Interviewer: The target is a PqqD family protein from Bacillota, with the sequence: MLYDKEIPKLLNIKWRYEGEGEFIIYQHPITGMLDILNPVASIIFANCDGVNSVEDICSKIQSEYVDVDRDTINEDVCSFINYLIKEEILFLV

The starting minibinder is: MTKDERIRLLALAILLISKEQLEYQAKNEGVDPKIIEERLKRVEEVKEEGKTMEPDDFLEESIKAANEVGETDGFQERIDEALKKV

The two are predicted to dock like this:
């Protein structure tokens, strides 16, 4: 469970935007394996900078997805951040 | 260049990097030649099948093939070089 005030920060990860800025490809810093992120996951990933809180990230997604329920956005954001923590590539400041 | 064309070129670049990594593994890391042959065959199969796949599917299959080959140093930097070749 993540709280709105938590501030996620990715470790030093090699990644780049592709598809005209639509999605991210990143390389896991421990295993070297490639993964591709859908547009929502890409927004979350790019904003885990140690400055934006969970609330800030949700608001940014909300501005792109105006008709999506805020609780759904929050659940998706927290689920993906927890996944990244489990992968050992993200921590909470 | 269209989004679909960019995605196809990226898939091809990823497959090229995978082929180069397999050649490196064969020469330098003592990987079983049968494994090298099987993975090279898979890379070529994805490249050929990709001609008739949707662009997103081609990219996903290319990434799967690359991940079977394993990590390479500087993969992100190599994408730009590979894109010049494809």
């Amino acid at each position: 469970m993540l709280y709105d005030k938590e501030i996620p920060k990715l470790l030093n990860i090699k990644w780049r935007y592709e598809g005209e800025g639509e999605f991210i490809i990143y390389q896991h810093p421990i295993t070297g394996m490639l993964d591709i992120l859908n547009p929502v996951a890409s927004i979350i990933f790019a904003n885990c900078d140690g400055v934006n809180s969970v609330e800030d990230i949700c608001s940014k997604i909300q501005s792109e997805y105006v008709d999506v329920d805020r609780d759904t956005i929050n659940e998706d954001v927290c689920s993906f951040i927890n996944y990244l923590i489990k992968e050992e590539i993200l921590f909470l400041v | 260049m269209t989004k679909d064309e960019r995605i196809r070129l990226l898939a091809l670049a990823i497959l090229l990097i995978s082929k180069e990594q397999l050649e490196y593994q064969a020469k330098n890391e003592g990987v079983d030649p049968k494994i090298i042959e099987e993975r090279l065959k898979r890379v070529e199969e994805v490249k050929e099948e990709g001609k008739t796949m949707e662009p997103d599917d081609f990219l996903e299959e290319s990434i799967k093939a690359a991940n079977e080959v394993g990590e390479t140093d500087g993969f992100q930097e190599r994408i730009d070089e590979a894109l010049k070749k494809v």

Designer: Every structure and every effect on binding here is a computed prediction, not a measurement.

Interviewer: The binder's Ile63, in helix 3, rests against target Leu34 and Ile36. Would you expect I63V to loosen the binder's hold?

Designer: No, the predicted hold is about the same. Valine still reaches both residues, so the missing methyl group seems dispensable. The starting design remains our template, the best so far and the basis for the next variant.

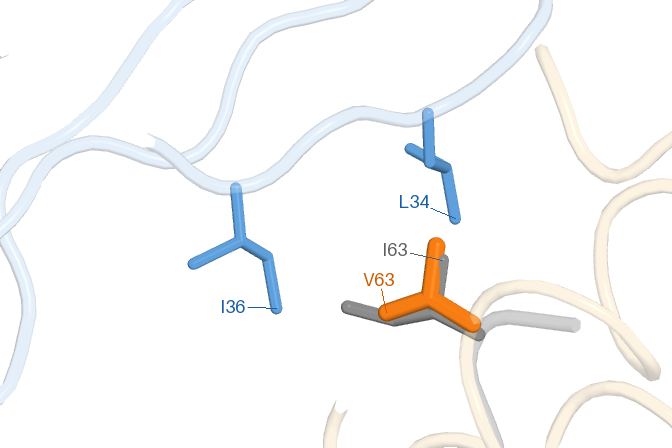
I63V beside target Leu34 and Ile36, with the old side chain gray, the new one orange and target residues blue. Dashes in these pictures mark polar contacts in a single prediction; the text goes by what most predictions agree on, which may be fewer bonds.

Interviewer: Gln76, in binder helix 4, lies against target Lys14, Trp15 and Arg16. Does Q76R strengthen binding?

Designer: No, predicted binding gets weaker, so the template stays. The variant has no reliably placed pose. One plausible reason is that arginine brings a positive charge close to the target's positive Lys14 and Arg16.

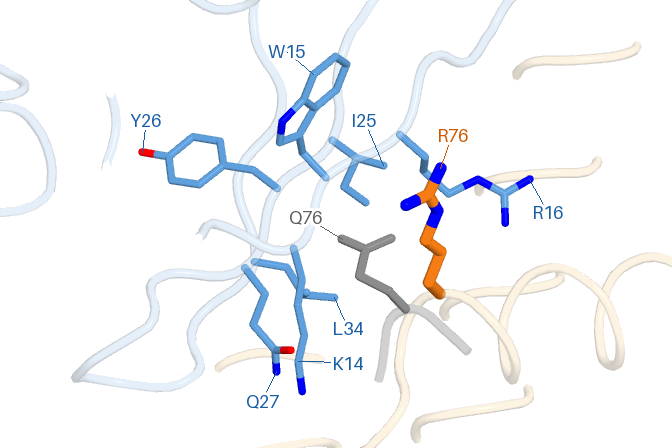
Q76R with target Lys14, Trp15, Arg16 and their neighbors.

Interviewer: In the same helix, Phe75 touches target Gln27 and Leu34, while Glu77 has no steady partner. If I introduce F75L+E77K, does binding go down?

Designer: Yes, it is predicted to drop, and neither mutation is kept. The binder's placement becomes uncertain. Leucine may cover less surface than the ring, or the charge reversal may be unfavorable, but this variant can't separate the two.

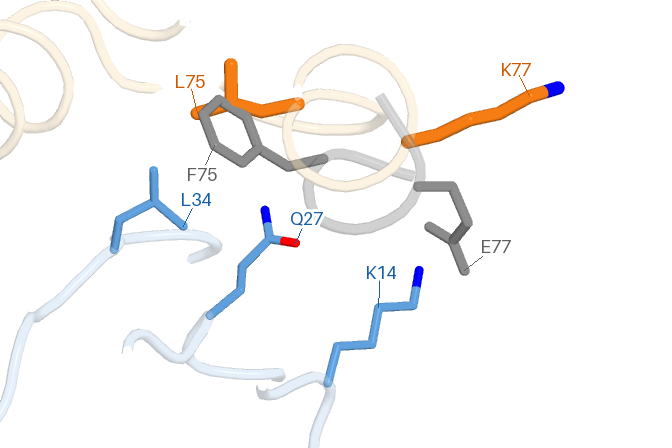
F75L+E77K with target Lys14, Gln27 and Leu34.

Interviewer: Back to binder Gln76, beside target Lys14, Trp15 and Arg16. Would Q76F help or hurt the interaction?

Designer: It is predicted to help, and it enters the template. Phenylalanine keeps those contacts and adds target Ile25, Tyr26 and Gln27, although binder Glu71 loses touch with target Gly32. A flat, uncharged ring probably suits this spot because it can lie across the nonpolar parts of neighboring strands.

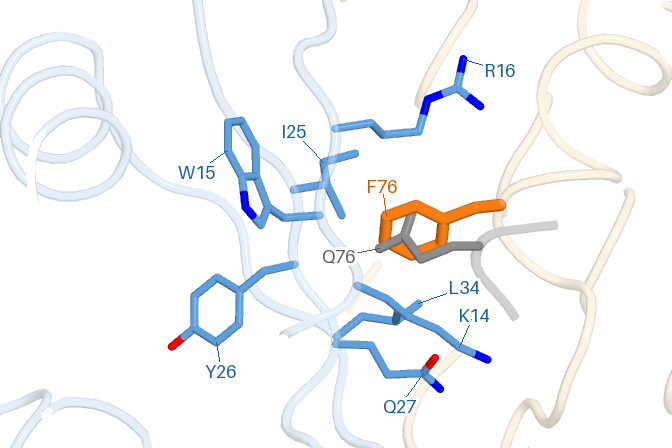
Q76F among target Lys14 to Arg16 and Ile25 to Gln27.

Interviewer: Asp56, in binder helix 3, makes no consistent contact with the target. Would the binder bind better or worse after D56W?

Designer: Better, by the prediction, so it is carried forward. Tryptophan meets target Phe23, Ile36, Leu37 and Asn38. Its large ring system likely covers a mostly hydrophobic patch that a short, charged aspartate could not use.

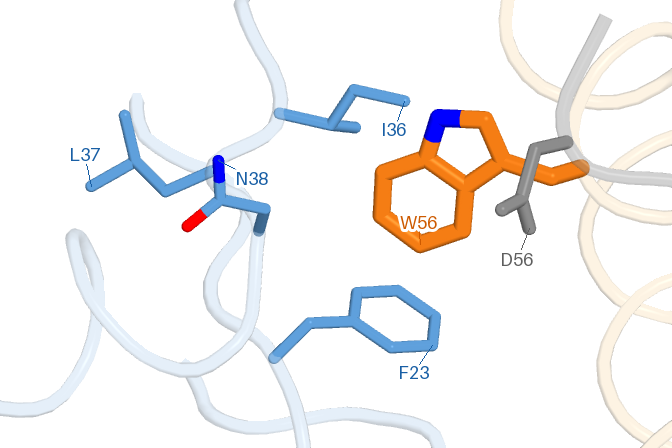
D56W with target Phe23, Ile36, Leu37 and Asn38.

Interviewer: Binder Ile63 still touches target Leu34 and Ile36, and Glu71, in a binder loop, now has no regular partner. Does I63V+E71A make it bind better?

Designer: Yes, predicted binding goes up, and both mutations join the template. The contacts don't explain why: Val63 holds only target Leu34, and Ala71 gains nothing steady. I63V alone is neutral in the starting design, which hints at E71A, but the template has changed since, so neither can take the credit.

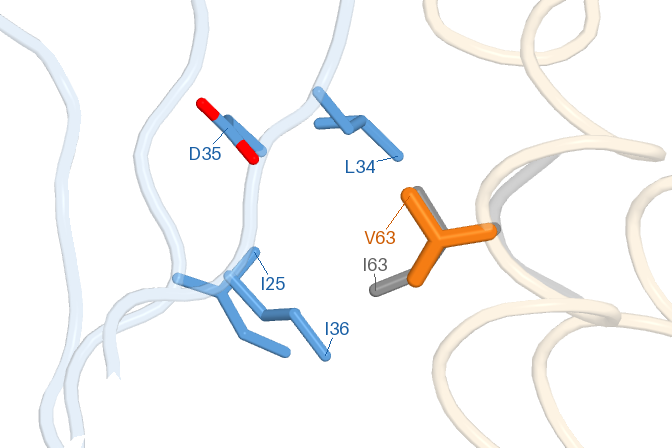
I63V with target Ile25, Leu34, Asp35 and Ile36.

Interviewer: The binder's loop residue Thr72 hydrogen-bonds through its backbone to target Gln27. It also bonds to the backbone of target Gly32 and touches Leu34. Would you expect T72V to loosen the hold?

Designer: No, the modelled hold is essentially unchanged, and the template keeps threonine. Valine retains the backbone bond but loses the other contacts, while binder Ala71 now touches target Gly32. The threonine hydroxyl appears to be optional.

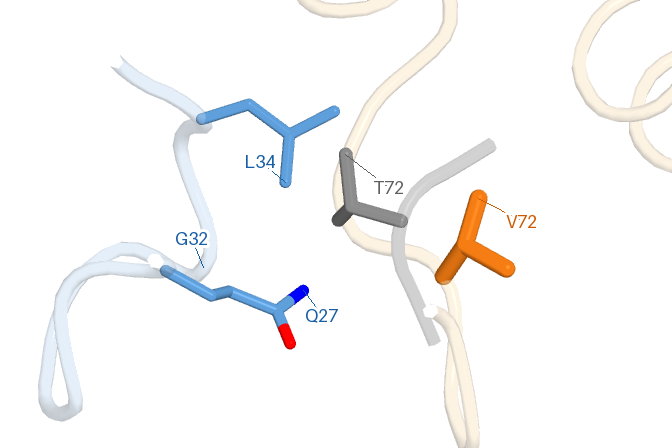
T72V with target Gln27, Gly32 and Leu34.

Interviewer: Arg6, in binder helix 1, leans on target Glu20. Does R6K strengthen the binder's grip?

Designer: No, predicted binding stays roughly where it is, so arginine remains. Lysine keeps that contact and forms a salt bridge with the glutamate. Either positive side chain seems adequate beside this acidic loop.

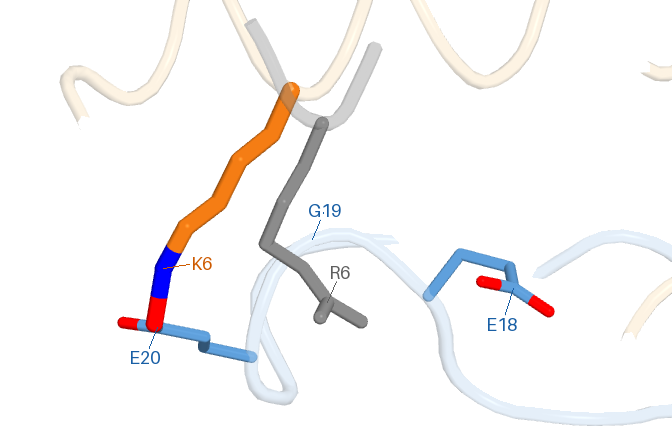
R6K with target Glu18, Gly19 and Glu20.

Interviewer: Leu59, in binder helix 3, sits against target Phe23 and Ile36. Binder Phe76 covers target Lys14 to Arg16, Ile25 and Tyr26. If I introduce L59Y+F76Y, does binding go down?

Designer: Yes, it drops sharply in the prediction, and the template stands. No dependable pose emerges. Both mutations add bulk and a hydroxyl at positions already in contact, so crowding or a buried polar group could be responsible at either site.

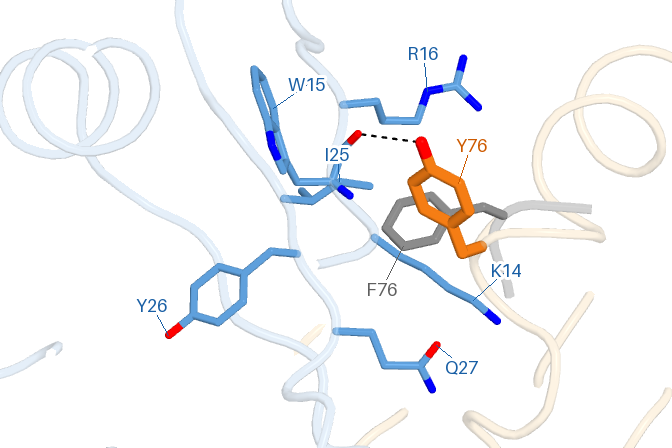
F76Y among target Lys14 to Arg16 and Ile25 to Gln27.

Interviewer: Ala66, in binder helix 3, has no lasting contact with the target. Would A66L help or hurt?

Designer: Neither, really, according to the prediction, so alanine stays. Leucine reaches target Leu34, and binder Thr72 gains a hydrogen bond to target Gln27. Other binder residues already surround Leu34, which may be why further coverage adds little.

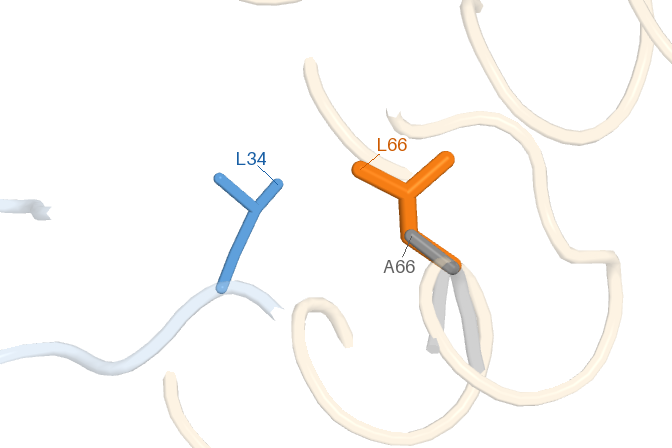
A66L beside target Leu34.

Interviewer: Take binder Thr72 again, with its links to target Gln27, Gly32 and Leu34. Would binding be better or worse after T72R?

Designer: Neither, it is expected to be similar, and the template is unchanged. Arginine only grazes target Gln27, while the backbone of binder Phe76 gains a hydrogen bond to target Arg16. Since valine is tolerated too, this loop position seems undemanding.

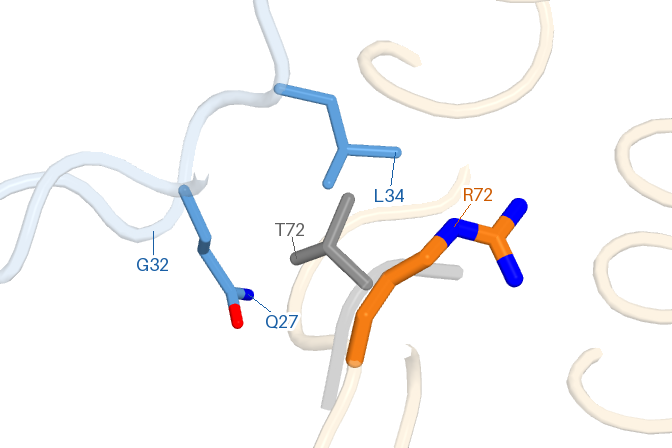
T72R with target Gln27, Gly32 and Leu34.

Interviewer: In binder helix 4, Phe76 spans target Lys14 to Arg16, Ile25 and Tyr26, and Asp80 forms a salt bridge with that same Arg16. Does F76N+D80W improve binding?

Designer: No, it is predicted to bind far worse, and the pair is dropped. The pose is too uncertain to read contacts from. Asparagine gives up the broad ring and tryptophan removes the negative charge, so either loss, or both, could matter.

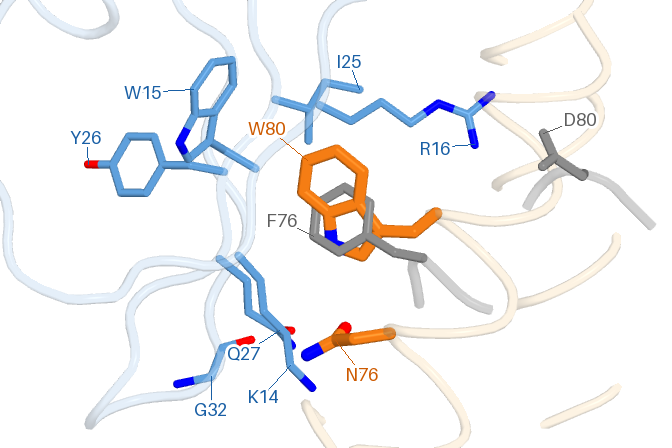
F76N+D80W laid onto the template's pose, with target Lys14 to Arg16 and Ile25 to Gln27.

Interviewer: Asn67, in binder helix 3, touches target Met33 and hydrogen-bonds to the backbone of Leu34. Binder Thr72 contacts target Gln27, Gly32 and Leu34. Would you expect N67W+T72H to loosen the hold?

Designer: Yes, the predicted hold loosens greatly, so neither is kept. Trp67 still touches target Met33 but loses the hydrogen bond. His72 keeps only its backbone bond to target Gln27, and binder Val63 picks up target Ile36. Position 72 tolerates other residues, so I suspect N67W, though it isn't isolated here.

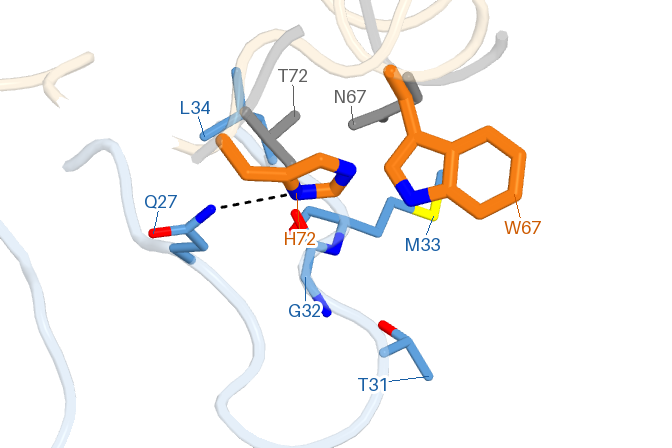
N67W+T72H with target Gln27 and Thr31 to Leu34.

Interviewer: In binder helix 1, Lys3 makes a salt bridge with target Glu22, and Arg6 touches target Glu20. Does K3H+R6K strengthen binding?

Designer: No, computed binding gets weaker, and the template stays. His3 touches and hydrogen-bonds to target Glu22 without the salt bridge. Lys6 pairs with target Glu20, and binder Phe76 adds target Gln27. R6K alone is neutral on this template, so K3H is the likely cause, perhaps because histidine is mostly uncharged.

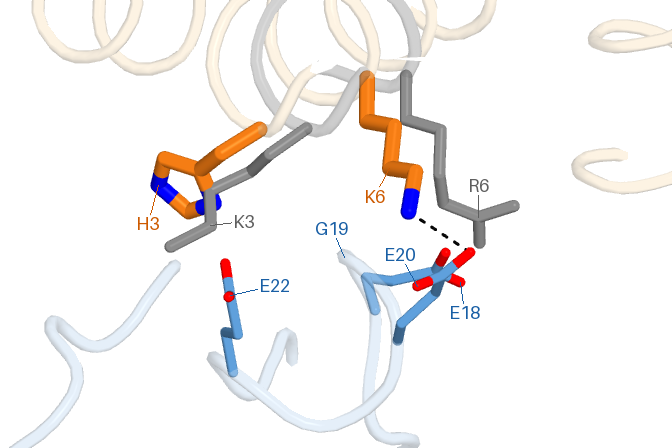
K3H+R6K with target Glu18, Gly19, Glu20 and Glu22.

Interviewer: Binder Val63 rests on target Leu34, and binder Asp80 pairs with target Arg16. If I introduce V63Y+D80Y, does binding go down?

Designer: Yes, it is predicted to fall steeply, and both mutations are left behind. The binder can't be placed with confidence. Tyrosine may be too large for a space that accepts valine or isoleucine, and replacing Asp80 forfeits its charge pairing. Their separate effects are unknown.

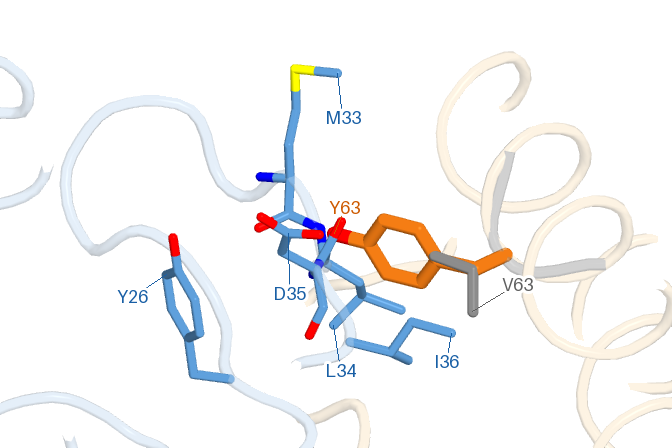
V63Y laid onto the template's pose, with target Tyr26 and Met33 to Ile36.

Interviewer: Glu60, in binder helix 3, touches target Ile36, and binder Phe75 touches target Leu34. Would E60Q+F75Y help or hurt?

Designer: The prediction says help, and this becomes the template. Tyr75 keeps target Leu34, adds Ile25 and hydrogen-bonds to Glu18, while Gln60 only brushes target Ile36. Binder Val63 regains that isoleucine, and binder Phe76 trades target Ile25 for Gln27. A hydroxyl finding an acidic partner is an appealing explanation, but removing a charge beside a hydrophobic residue could also contribute.

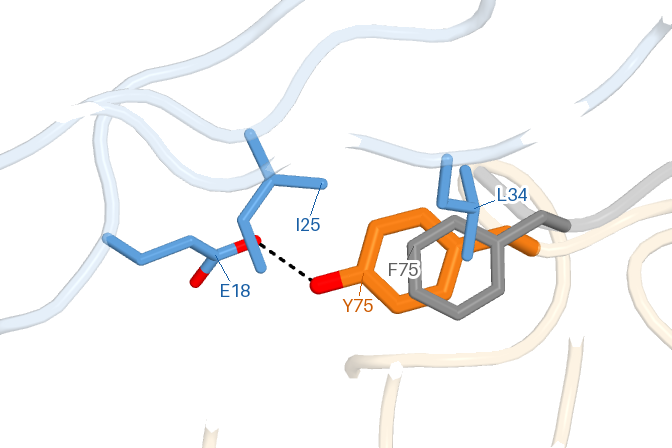
F75Y with target Glu18, Ile25 and Leu34.

Interviewer: Leu10, in binder helix 1, lies against target Glu18 and Phe23. Would the binder bind better or worse after L10V?

Designer: Better, as modelled, and the template takes it. Valine keeps both contacts. Binder Arg6 now touches target Gly19 and hydrogen-bonds to its backbone, and binder Gln60 settles against target Ile36. The shorter side chain may let its neighbors sit closer to the target.

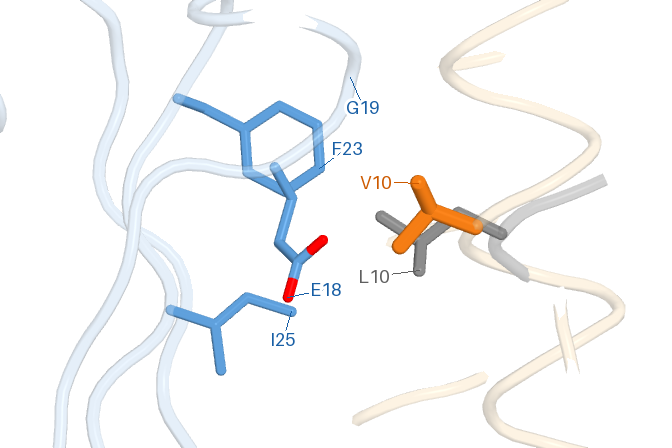
L10V with target Glu18, Gly19, Phe23 and Ile25.

Interviewer: Binder Asn67 still touches target Met33 and bonds to the backbone of Leu34. Does N67G make it bind better?

Designer: No, predicted binding is far worse, so asparagine stays. Glycine loses the hydrogen bond and hardly reaches target Met33. Binder Arg6 also loses its bond to target Gly19 and a salt bridge to Glu22, and binder Val10 leaves target Glu18. New contacts from binder Ala71 to target Gly32 and binder Phe76 to target Ile25 don't compensate. The asparagine probably anchors the binder to the strand's backbone, and glycine may also destabilize the helix.

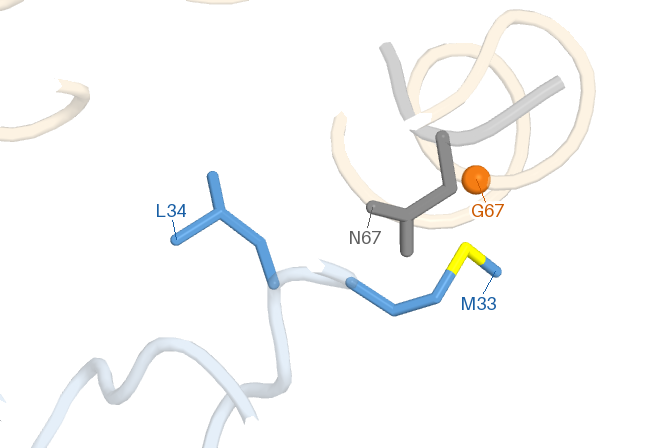
N67G with target Met33 and Leu34.

Interviewer: Which variant ranks best overall?

Designer: The one carrying L10V+D56W+E60Q+I63V+E71A+F75Y+Q76F. It is predicted to bind far better than the start, with a confidently modelled interface. Its sequence is: MTKDERIRLVALAILLISKEQLEYQAKNEGVDPKIIEERLKRVEEVKEEGKTMEPWDFLQESVKAANEVGATDGYFERIDEALKKV

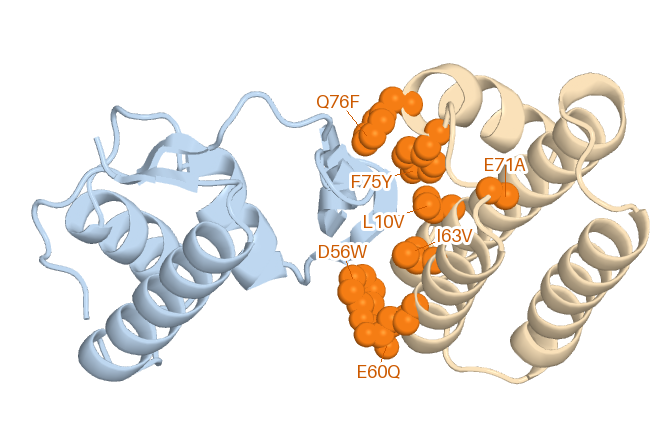
The final complex, with the target pale blue, the binder pale orange and side chains that differ from the start as orange spheres.

Interviewer: So what does this target want from a binder?

Designer: The predictions favor aromatic side chains spread over its strands. The clearest cases are binder Phe76, across target Lys14 to Arg16, Tyr26 and Gln27, and binder Trp56, on the patch around target Phe23 and Ile36. Binder Tyr75 combines ring contact with a bond to target Glu18, though its gain comes together with E60Q. Aliphatic residues at binder positions 7, 10, 59 and 63 fill in around target Phe23, Leu34 and Ile36, with valine preferred over leucine at 10.

Among polar contacts, they favor keeping binder Asn67 on the backbone of target Leu34, and positive residues at binder positions 3 and 6 near target Glu20 and Glu22. Binder Asp80 opposite target Arg16 looks worth keeping, although it only changes alongside other mutations. Binder positions 66 and 72 appear more forgiving.

The predictions argue against arginine at binder position 76, glycine at 67 and probably histidine at 3. Less certainly, because the evidence comes from paired mutations, they also discourage bulky rings at 59, 63, 67 and 80, and giving up the ring at 75 or 76.